# Edits to a nanobody against a phytase-like domain-containing protein

The target was a phytase-like domain-containing protein from Pseudomonas sp. SDI.

Target sequence: MGYHEGPALGRGGMSVVSESDSYRYNVFRADDPTQLVGRMEGDGFVRSPENKILYRVNREGFSTKLGKMVGFTRDAGRDGATIVDEHGKALFSVIRV

Starting nanobody, numbered sequentially along the chain: QVQLQESGGGLVQPGGSLRLSCAASGSVSSLFFSGWYRQPPGKQREWVATIYRDGLLSYADSVKGRFAISRDNAKNTVYLQMNDLKPEDTAVYYCNARQRIPLSWGQGTQVTVSS

Co-folded model of the target and the binder:
């Protein structure tokens, strides 16, 4: 069952998605899937199209730079994930390029 | 790229119901998400509802409690059940879907709510 035992985005196992990940992802708003929020290029961040850091990517999901969780990964695999808030509301879609 | 075709639009009185269908050319169970948008007359297209691969549902505030999105994997179809329709729901309704490549859109189906 892959709901939480599957790999995080990118490499499986104990690795966080943000490091040494060979895959790239686009991040879209959940409430407007045409709205590109940013990209994940494997450096541990979600970056805007202007290369500004928006979020840190960790094993649990997305956080602010200070570590406050913004959202949590759901249905994670090589193709992507959904990012939800603490109540299960979708915030972002993460989709492999 | 998945191809999408909407059906089920029409003219309905306020308070009525319609069910829209979005038939897909491929398996809907493998789509990362699929959903519905609408374009009211003279306005920009706006989001209505989304169903995600794992079954998570999300709705615009204006339709919560009145609309329900669902899918039937055996028929490769996504549905939008619209209840308690209002004149403000008048729009062309589009379905969309994404697996990984660019977002796919249907051609749209007209819904008119008028007495």
């Amino acid at each position: 069952m892959g709901y939480h035992e599957g790999p995080a985005l990118g490499r499986g196992g104990m690795s966080v998605v943000s490091e040494s990940d060979s895959y790239r992802y686009n991040v879209f708003r959940a409430d407007d899937p045409t709205q590109l929020v940013g990209r994940m290029e494997g450096d541990g961040f979600v970056r805007s199209p202007e290369n500004k850091i928006l979020y840190r990517v960790n094993r649990e999901g997305f956080s602010t730079k200070l570590g406050k969780m913004v959202g949590f990964t759901r249905d994670a695999g090589r193709d992507g994930a959904t990012i939800v808030d603490e109540h299960g509301k979708a915030l972002f879609s993460v989709i492999r390029v | 790229q998945v191809q999408l075709q909407e059906s089920g639009g029409g003219l309905v009185q306020p308070g009525g119901s319609l069910r829209l269908s979005c038939a897909a050319s491929g398996s809907v169970s493998s789509l990362f998400f699929s959903g519905w948008y609408r374009q009211p007359p003279g306005k920009q297209r706006e989001w209505v509802a989304t169903i995600y691969r794992d079954g998570l549902l999300s709705y615009a505030d204006s339709v919560k409690g009145r609309f329900a999105i669902s899918r039937d994997n055996a028929k490769n179809t996504v549905y939008l059940q619209m209840n308690d329709l209002k004149p403000e729901d008048t729009a062309v309704y589009y379905c969309n879907a994404r697996q990984r490549i660019p977002l796919s859109w249907g051609q749209g189906t007209q819904v008119t709510v008028s007495s």

Every structure and binding outcome below was computed, and none was measured.

Trial 1. F32V/Y52M/D54W/R98K was predicted to destabilize the complex severely, leaving no reliable binding pose. In the starting binder, Phe32 (CDR1) had rested against target Gly80, Ala81 and Ile95. In CDR2, Tyr52 had hydrogen-bonded to the target's Ala30 backbone and Asp54 had formed a salt bridge with target Arg74, while Arg98 (CDR3) had reached the target's Pro33 backbone. With all of these replaced together, no single edit could be blamed.

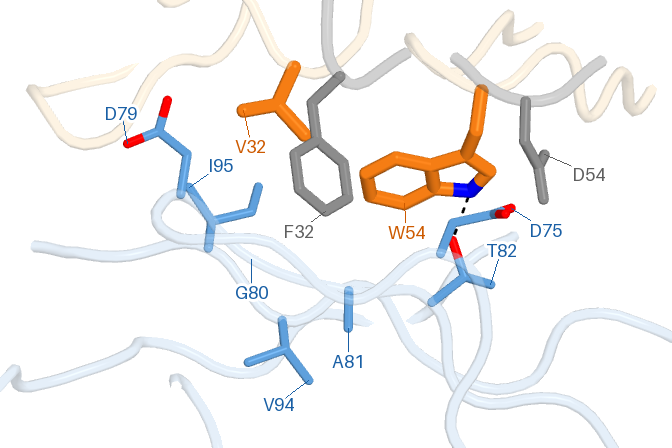
F32V and D54W near target Asp75, Gly80, Ala81 and Ile95, with old side chains in gray, new ones in orange and target residues in blue. Each close-up shows one of several predicted models, with close polar atoms joined by dashes; the text counts only contacts that most of the models share.

Trial 2. L56Q alone was predicted to destabilize the complex greatly, and the binder could no longer be placed with confidence. Its Leu56, in CDR2, had lain against target Arg74 and Ala90. A polar amide is probably a poor substitute for leucine beside a methyl group and an arginine's hydrocarbon stem.

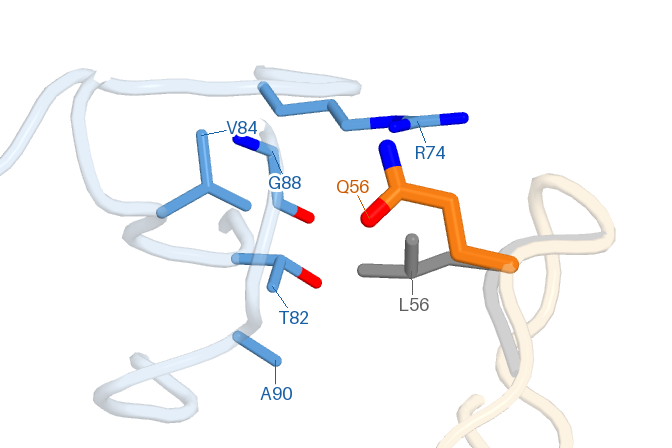
L56Q laid onto the earlier pose, near target Arg74, Val84 and Ala90.

Trial 3. S34T was predicted to stabilize the complex and was carried forward. Neither serine nor threonine at this CDR1 position made lasting contact with the target. Elsewhere, binder Arg53 gained a salt bridge with target Asp79, binder Ile101 met target Phe28, and binder Phe32 traded target Ala81 for Asp79. The branched threonine may have acted indirectly, by adjusting the support beneath the loops.

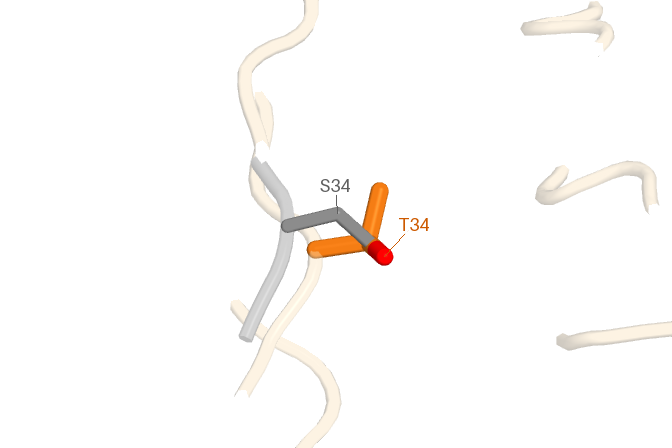
S34T, with no target residue close enough to be drawn.

Trial 4. Y52S/R53F/D54P/R98I was predicted to destabilize the complex severely relative to the best design so far, and gave no dependable pose. The edits removed the salt bridges from binder Arg53 to target Asp75 and Asp79 and from binder Asp54 to target Arg74. They also took away the binder's Tyr52 ring and Arg98 hydrogen bond, so charge pairing was only one possible cause.

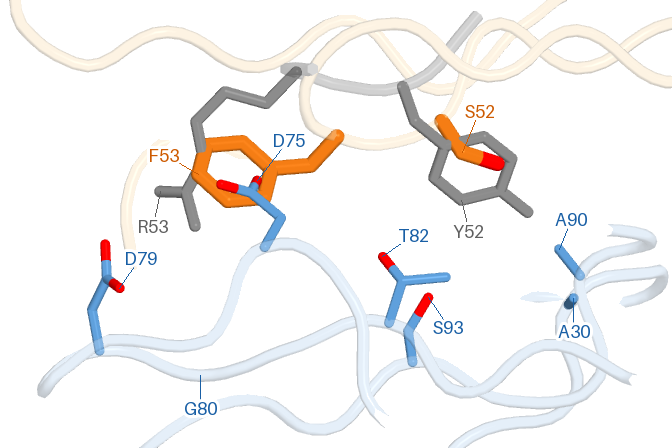
R53F and Y52S laid onto the earlier pose, near target Asp75, Asp79, Thr82 and Ala90.

Trial 5. For F32H/F33Y/Y52S/R98Q, the prediction was again a large destabilization with no trustworthy pose. Binder Phe32 had contacted target Asp79, Gly80 and Ile95, and binder Phe33 had covered target Pro33. Making both rings more polar while shortening binder Tyr52 and Arg98 plausibly eroded the hydrophobic contact, although the individual effects were not separable.

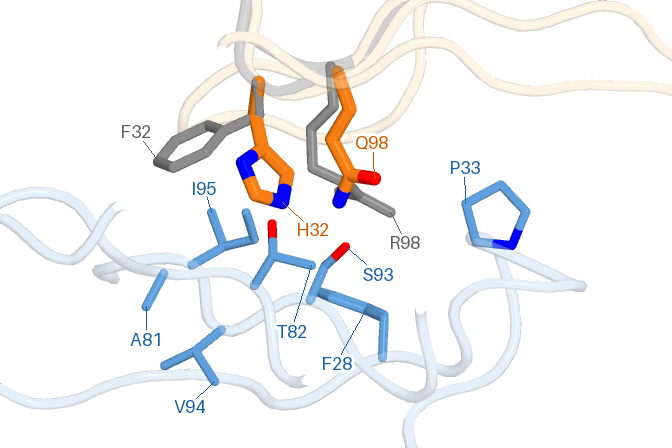
F32H and R98Q laid onto the earlier pose, near target Phe28, Pro33 and Ile95.

Trial 6. P102N was predicted to stabilize the complex and joined S34T in the best design so far. This CDR3 position had no persistent target contact before or after. Binder Asp61 gained a salt bridge with target Lys89, and binder Phe32 returned from target Asp79 to Ala81. Binder Arg53 lost its hydrogen bond to the target's Asp75 backbone, and binder Ile101 left target Val97. Removing proline's backbone constraint may have let CDR3 settle differently.

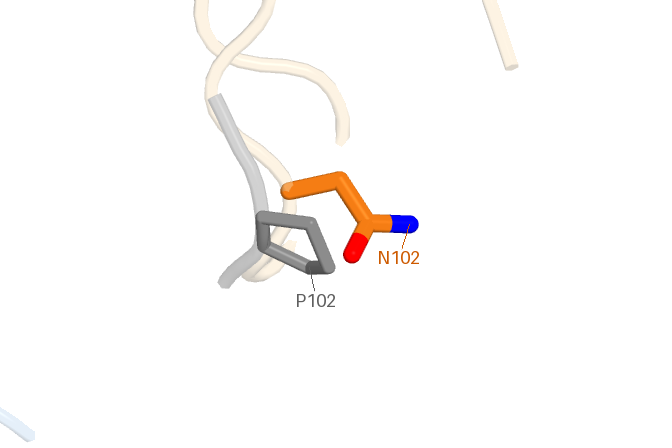
P102N, with no target residue near enough to appear.

Trial 7. F32I/R53N/L56Y/I101F was predicted to destabilize the complex greatly, and its pose was unresolved. Asparagine could not reproduce the salt bridges from binder Arg53 to target Asp75 and Asp79. The other edits reshaped binder side chains that had fitted against the target: Phe32 at Ile95, Leu56 at Arg74, and Ile101 at Asn26, Phe28 and Ile95. Either charge or shape could have been responsible.

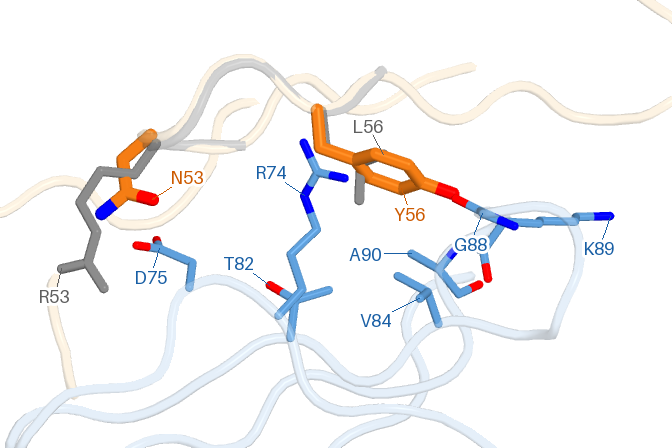
L56Y and R53N laid onto the earlier pose, near target Arg74, Asp75 and Ala90.

Trial 8. D54S was predicted to destabilize the complex. Binder Asp54 had paired with target Arg74 while sitting close to the like-charged target Asp75. Serine relieved that repulsion and hydrogen-bonded to Asp75, but gave up the salt bridge. Binder Arg53 also lost its bridge to target Asp75, and binder Leu56 and Ile101 lost target Arg74 and Ile95, respectively. The aspartate's pairing therefore seemed to be worth more than its repulsion cost.

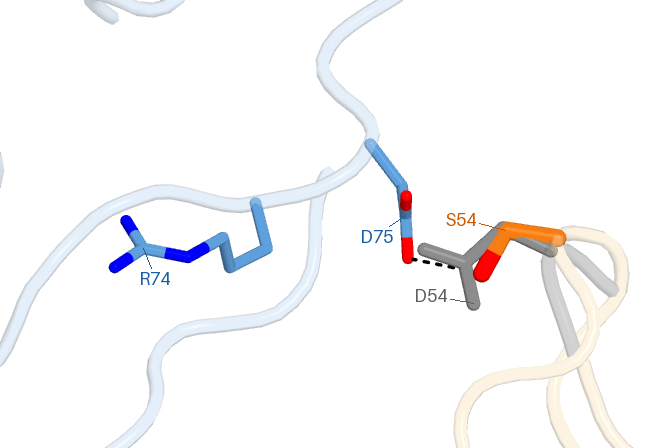
D54S beside target Arg74 and Asp75.

Trial 9. Y52F, which removed only a hydroxyl group, was predicted to destabilize the complex. The binder's ring still lay against target Thr82 and Ala90, so the local contacts did not explain the result. Farther away, binder Asp61 lost its salt bridge with target Lys89 and binder Leu103 lost contact with target Thr34.

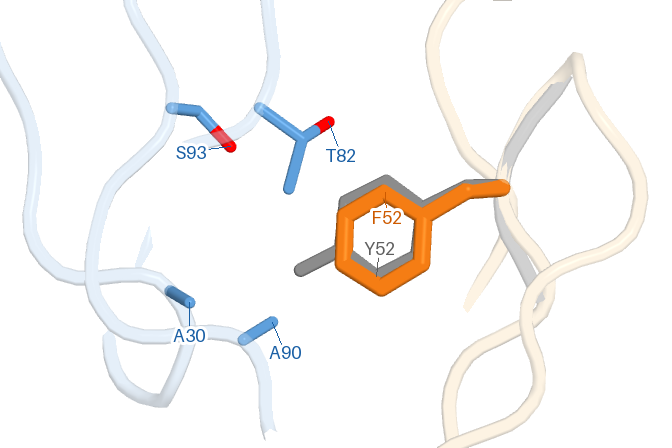
Y52F near target Ala30, Thr82, Ala90 and Ser93.

Trial 10. S58A was predicted to destabilize the complex substantially. Binder Ser58, in CDR2, had only grazed target Lys89 and Ala90. Alanine kept neither contact, and the salt bridge from binder Asp61 to target Lys89 disappeared. A small polar side chain may help position this edge of the interface, though such light contacts hardly accounted for the size of the effect.

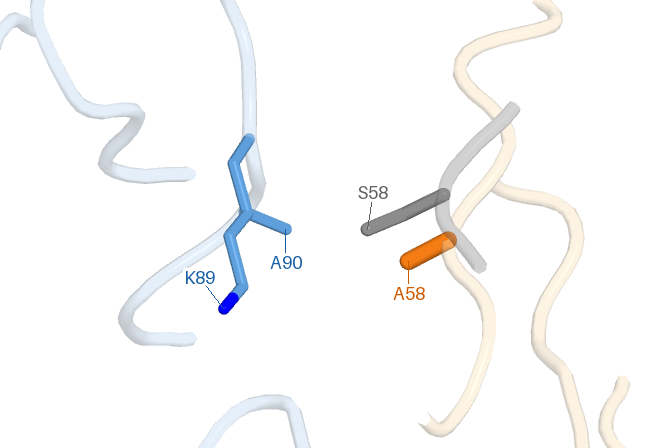
S58A beside target Lys89 and Ala90.

Trial 11. L56F/R98Q/I101Q/L103A was predicted to destabilize the complex greatly, and the pose shifted. Binder Phe56 still met target Arg74, but CDR3 lost much of its hold. Its Gln98 hydrogen-bonded to target Ser93, whereas Arg98 had engaged target Phe28, Ile95 and the Pro33 backbone. Binder Gln101 left the target, and binder Ala103 kept target Pro33 but not Thr34. Binder Phe33 and Tyr37 also came off target Pro33. The new hydrogen bond apparently could not offset the lost nonpolar contact.

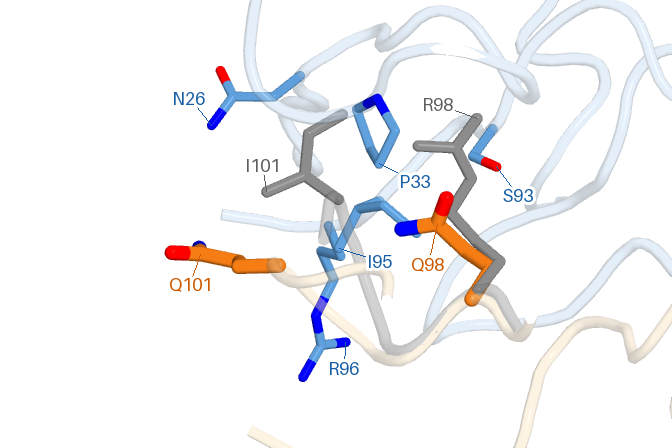
R98Q and I101Q, with the old binder laid onto the new pose, near target Asn26, Pro33, Ser93 and Ile95.

Trial 12. S58T was predicted to destabilize the complex, though less than alanine had at the same position. Binder Thr58 brushed target Ala90 but no longer Lys89, and the bridge from binder Asp61 to that lysine was again absent. Together, the two variants suggested that both serine's hydroxyl and its small size mattered.

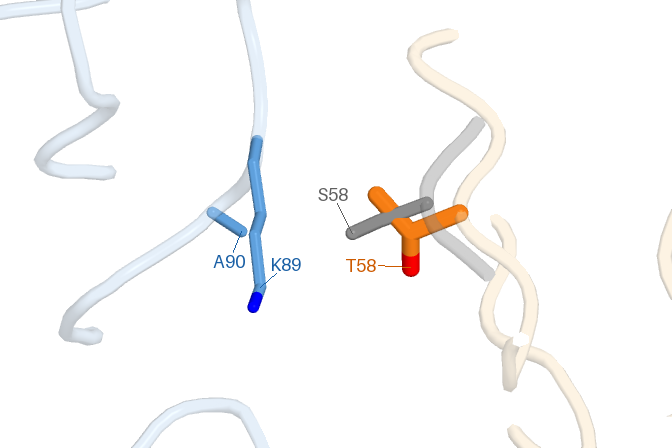
S58T next to target Lys89 and Ala90.

Trial 13. A large destabilization of the complex was predicted for L103V. Binder Leu103, in CDR3, had covered target Pro33 and Thr34, whereas the shorter valine only skimmed Thr34. Binder Leu56 gained target Ala90, but binder Tyr52, Asp61 and Ile101 lost target Thr82, Lys89 and Ile95, respectively. Leucine's reach probably helped to seat the whole binder.

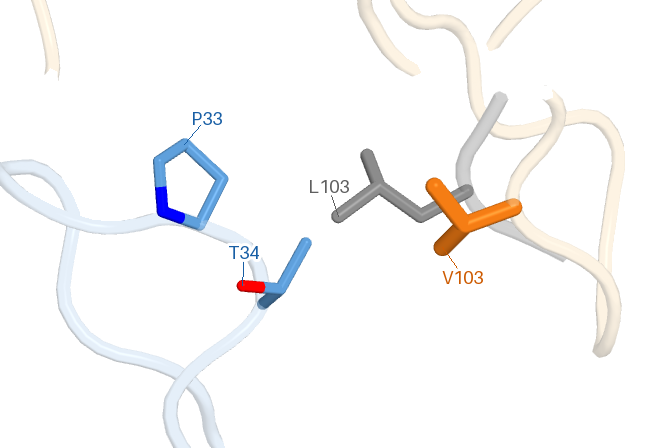
L103V beside target Pro33 and Thr34.

Trial 14. Y52S/Y59W/N96Y/R100S was predicted to destabilize the complex severely, and no credible pose emerged. Binder Tyr59, Asn96 and Arg100 had made only marginal contact with target Lys89, Pro33 and Ile95, respectively, while binder Tyr52 had sat firmly against target Thr82 and Ala90. Losing that ring was one plausible cause, and crowding by the larger residues at binder positions 59 and 96 was another.

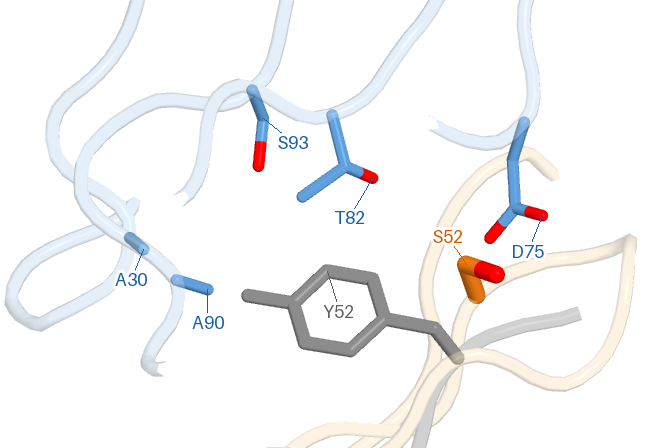
Y52S near target Ala30, Thr82 and Ala90.

Trial 15. L31F/F33W/Y52F/I101R was predicted to stabilize the complex, and all four edits were carried forward. Binder Trp33 spanned target Pro33 and Thr34, where phenylalanine had covered only Pro33. Binder Phe52 met target Ala30 and Ala90 instead of Thr82 and Ala90, and framework Tyr37 moved from target Pro33 to hydrogen-bond with target Asp32. Binder Phe31 and Arg101 made no lasting target contact. The larger indole may have helped, but no variant isolated it. The gain came despite Y52F, unfavorable on its own, and despite losing the bridge from binder Asp61 to target Lys89.

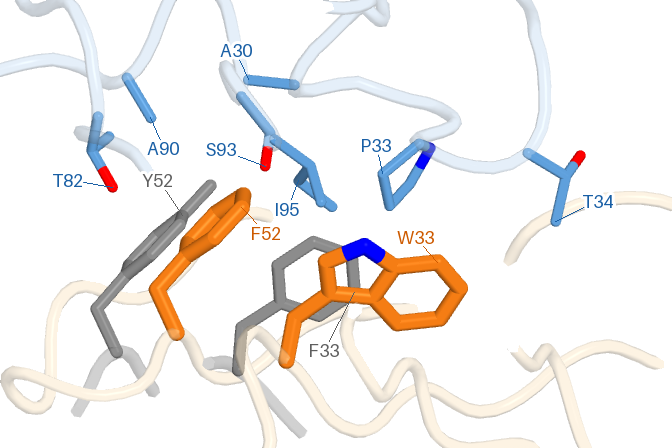
Y52F and F33W near target Ala30, Pro33, Thr34 and Ala90.

Trial 16. Against the new best design so far, T50S was predicted to destabilize the complex greatly. Binder Thr50, in CDR2, had pressed against target Pro33, which serine only just reached. Binder Tyr37 also lost its close fit with target Asp32. The threonine methyl group probably filled a small space beside the proline ring.

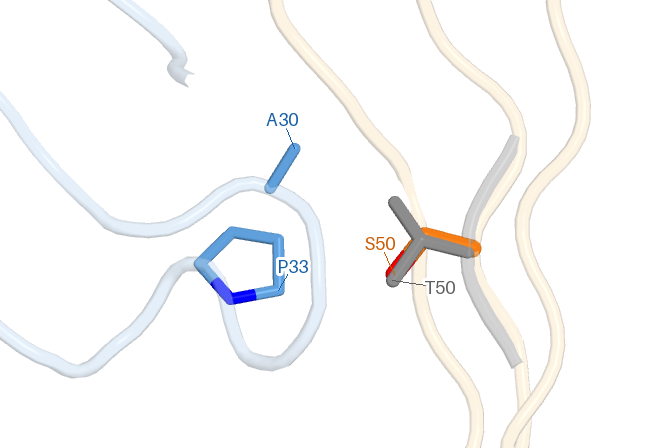
T50S near target Ala30 and Pro33.

Trial 17. W33N/F52Y/R53K/R100I was predicted to destabilize the complex by a wide margin. Binder Asn33 hydrogen-bonded to target Ser93 but uncovered target Pro33 and Thr34, and binder Lys53 did not keep the salt bridge with target Asp75. Binder Ile100 escaped the repulsion from target Arg96 but lost the hydrogen bond to the target's Val97 backbone. Binder Tyr52 and Arg98 regained earlier contacts, while binder Tyr37 left target Asp32 and Thr34 for Pro33. The losses evidently outweighed the gains, but could not be apportioned among the edits.

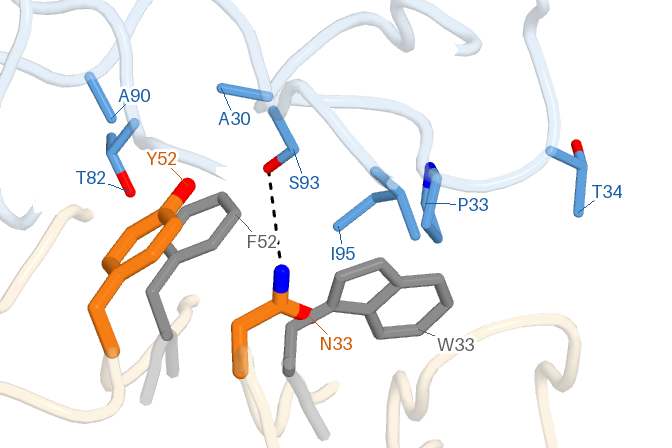
F52Y and W33N near target Pro33, Thr34, Thr82, Ala90 and Ser93.

Trial 18. F52L/R53P/D54S/L56F was predicted to destabilize the complex severely, leaving the binder's placement uncertain. The edits removed the CDR2 salt bridges with target Arg74 and Asp75 and reshaped both side chains that had met target Ala90. D54S had already been unfavorable in an earlier background, and proline may also have distorted the loop.

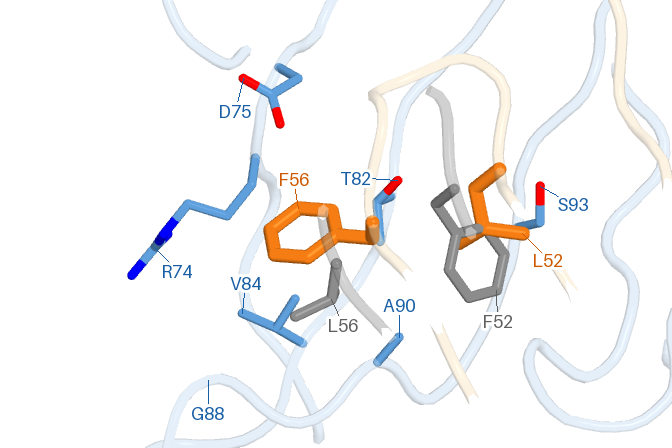
L56F and F52L near target Arg74, Asp75, Thr82 and Ala90.

The best design overall came from trial 15 and carried L31F/F33W/S34T/Y52F/I101R/P102N. Its complex was predicted to be far more stable than the starting one, with a confidently modelled interface.

Final sequence: QVQLQESGGGLVQPGGSLRLSCAASGSVSSFFWTGWYRQPPGKQREWVATIFRDGLLSYADSVKGRFAISRDNAKNTVYLQMNDLKPEDTAVYYCNARQRRNLSWGQGTQVTVSS

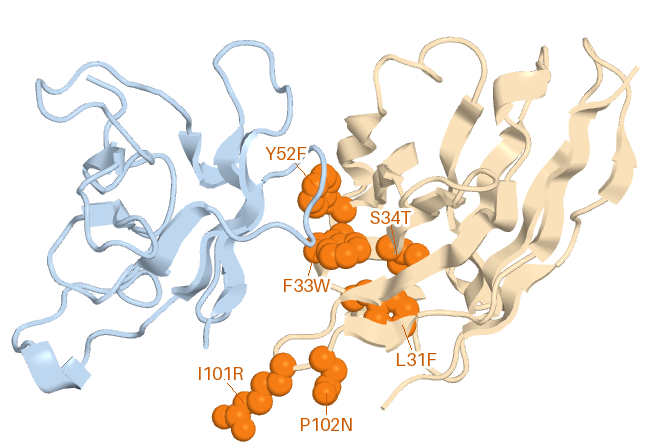
The whole final complex, with the target in pale blue, the binder in pale orange and side chains that differ from the start as orange spheres.

The predictions favored close coverage of the target loop from Asp31 to Thr34. The binder supplied a large aromatic at position 33, threonine at 50 and leucine at 103, supported by framework Tyr37 and Trp47. Shortening binder Thr50 or Leu103 by a single carbon was very costly. Binder Phe32 and Arg98 covered target Ile95, and binder Arg100 reached the target's Val97 backbone, although these positions were varied only in combination.

In CDR2, the predictions favored complementary charges, with binder Arg53 facing target Asp75 and binder Asp54 facing target Arg74. Around target Ala90, they favored an aromatic ring at binder position 52, leucine at 56 and serine at 58, with the choice of tyrosine or phenylalanine at 52 apparently depending on the other edits. Binder Thr34 and Asn102 helped without contacting the target directly. The changes to avoid were trimming nonpolar contacts, exchanging them for polar groups, and giving up a salt bridge merely to relieve a nearby like charge.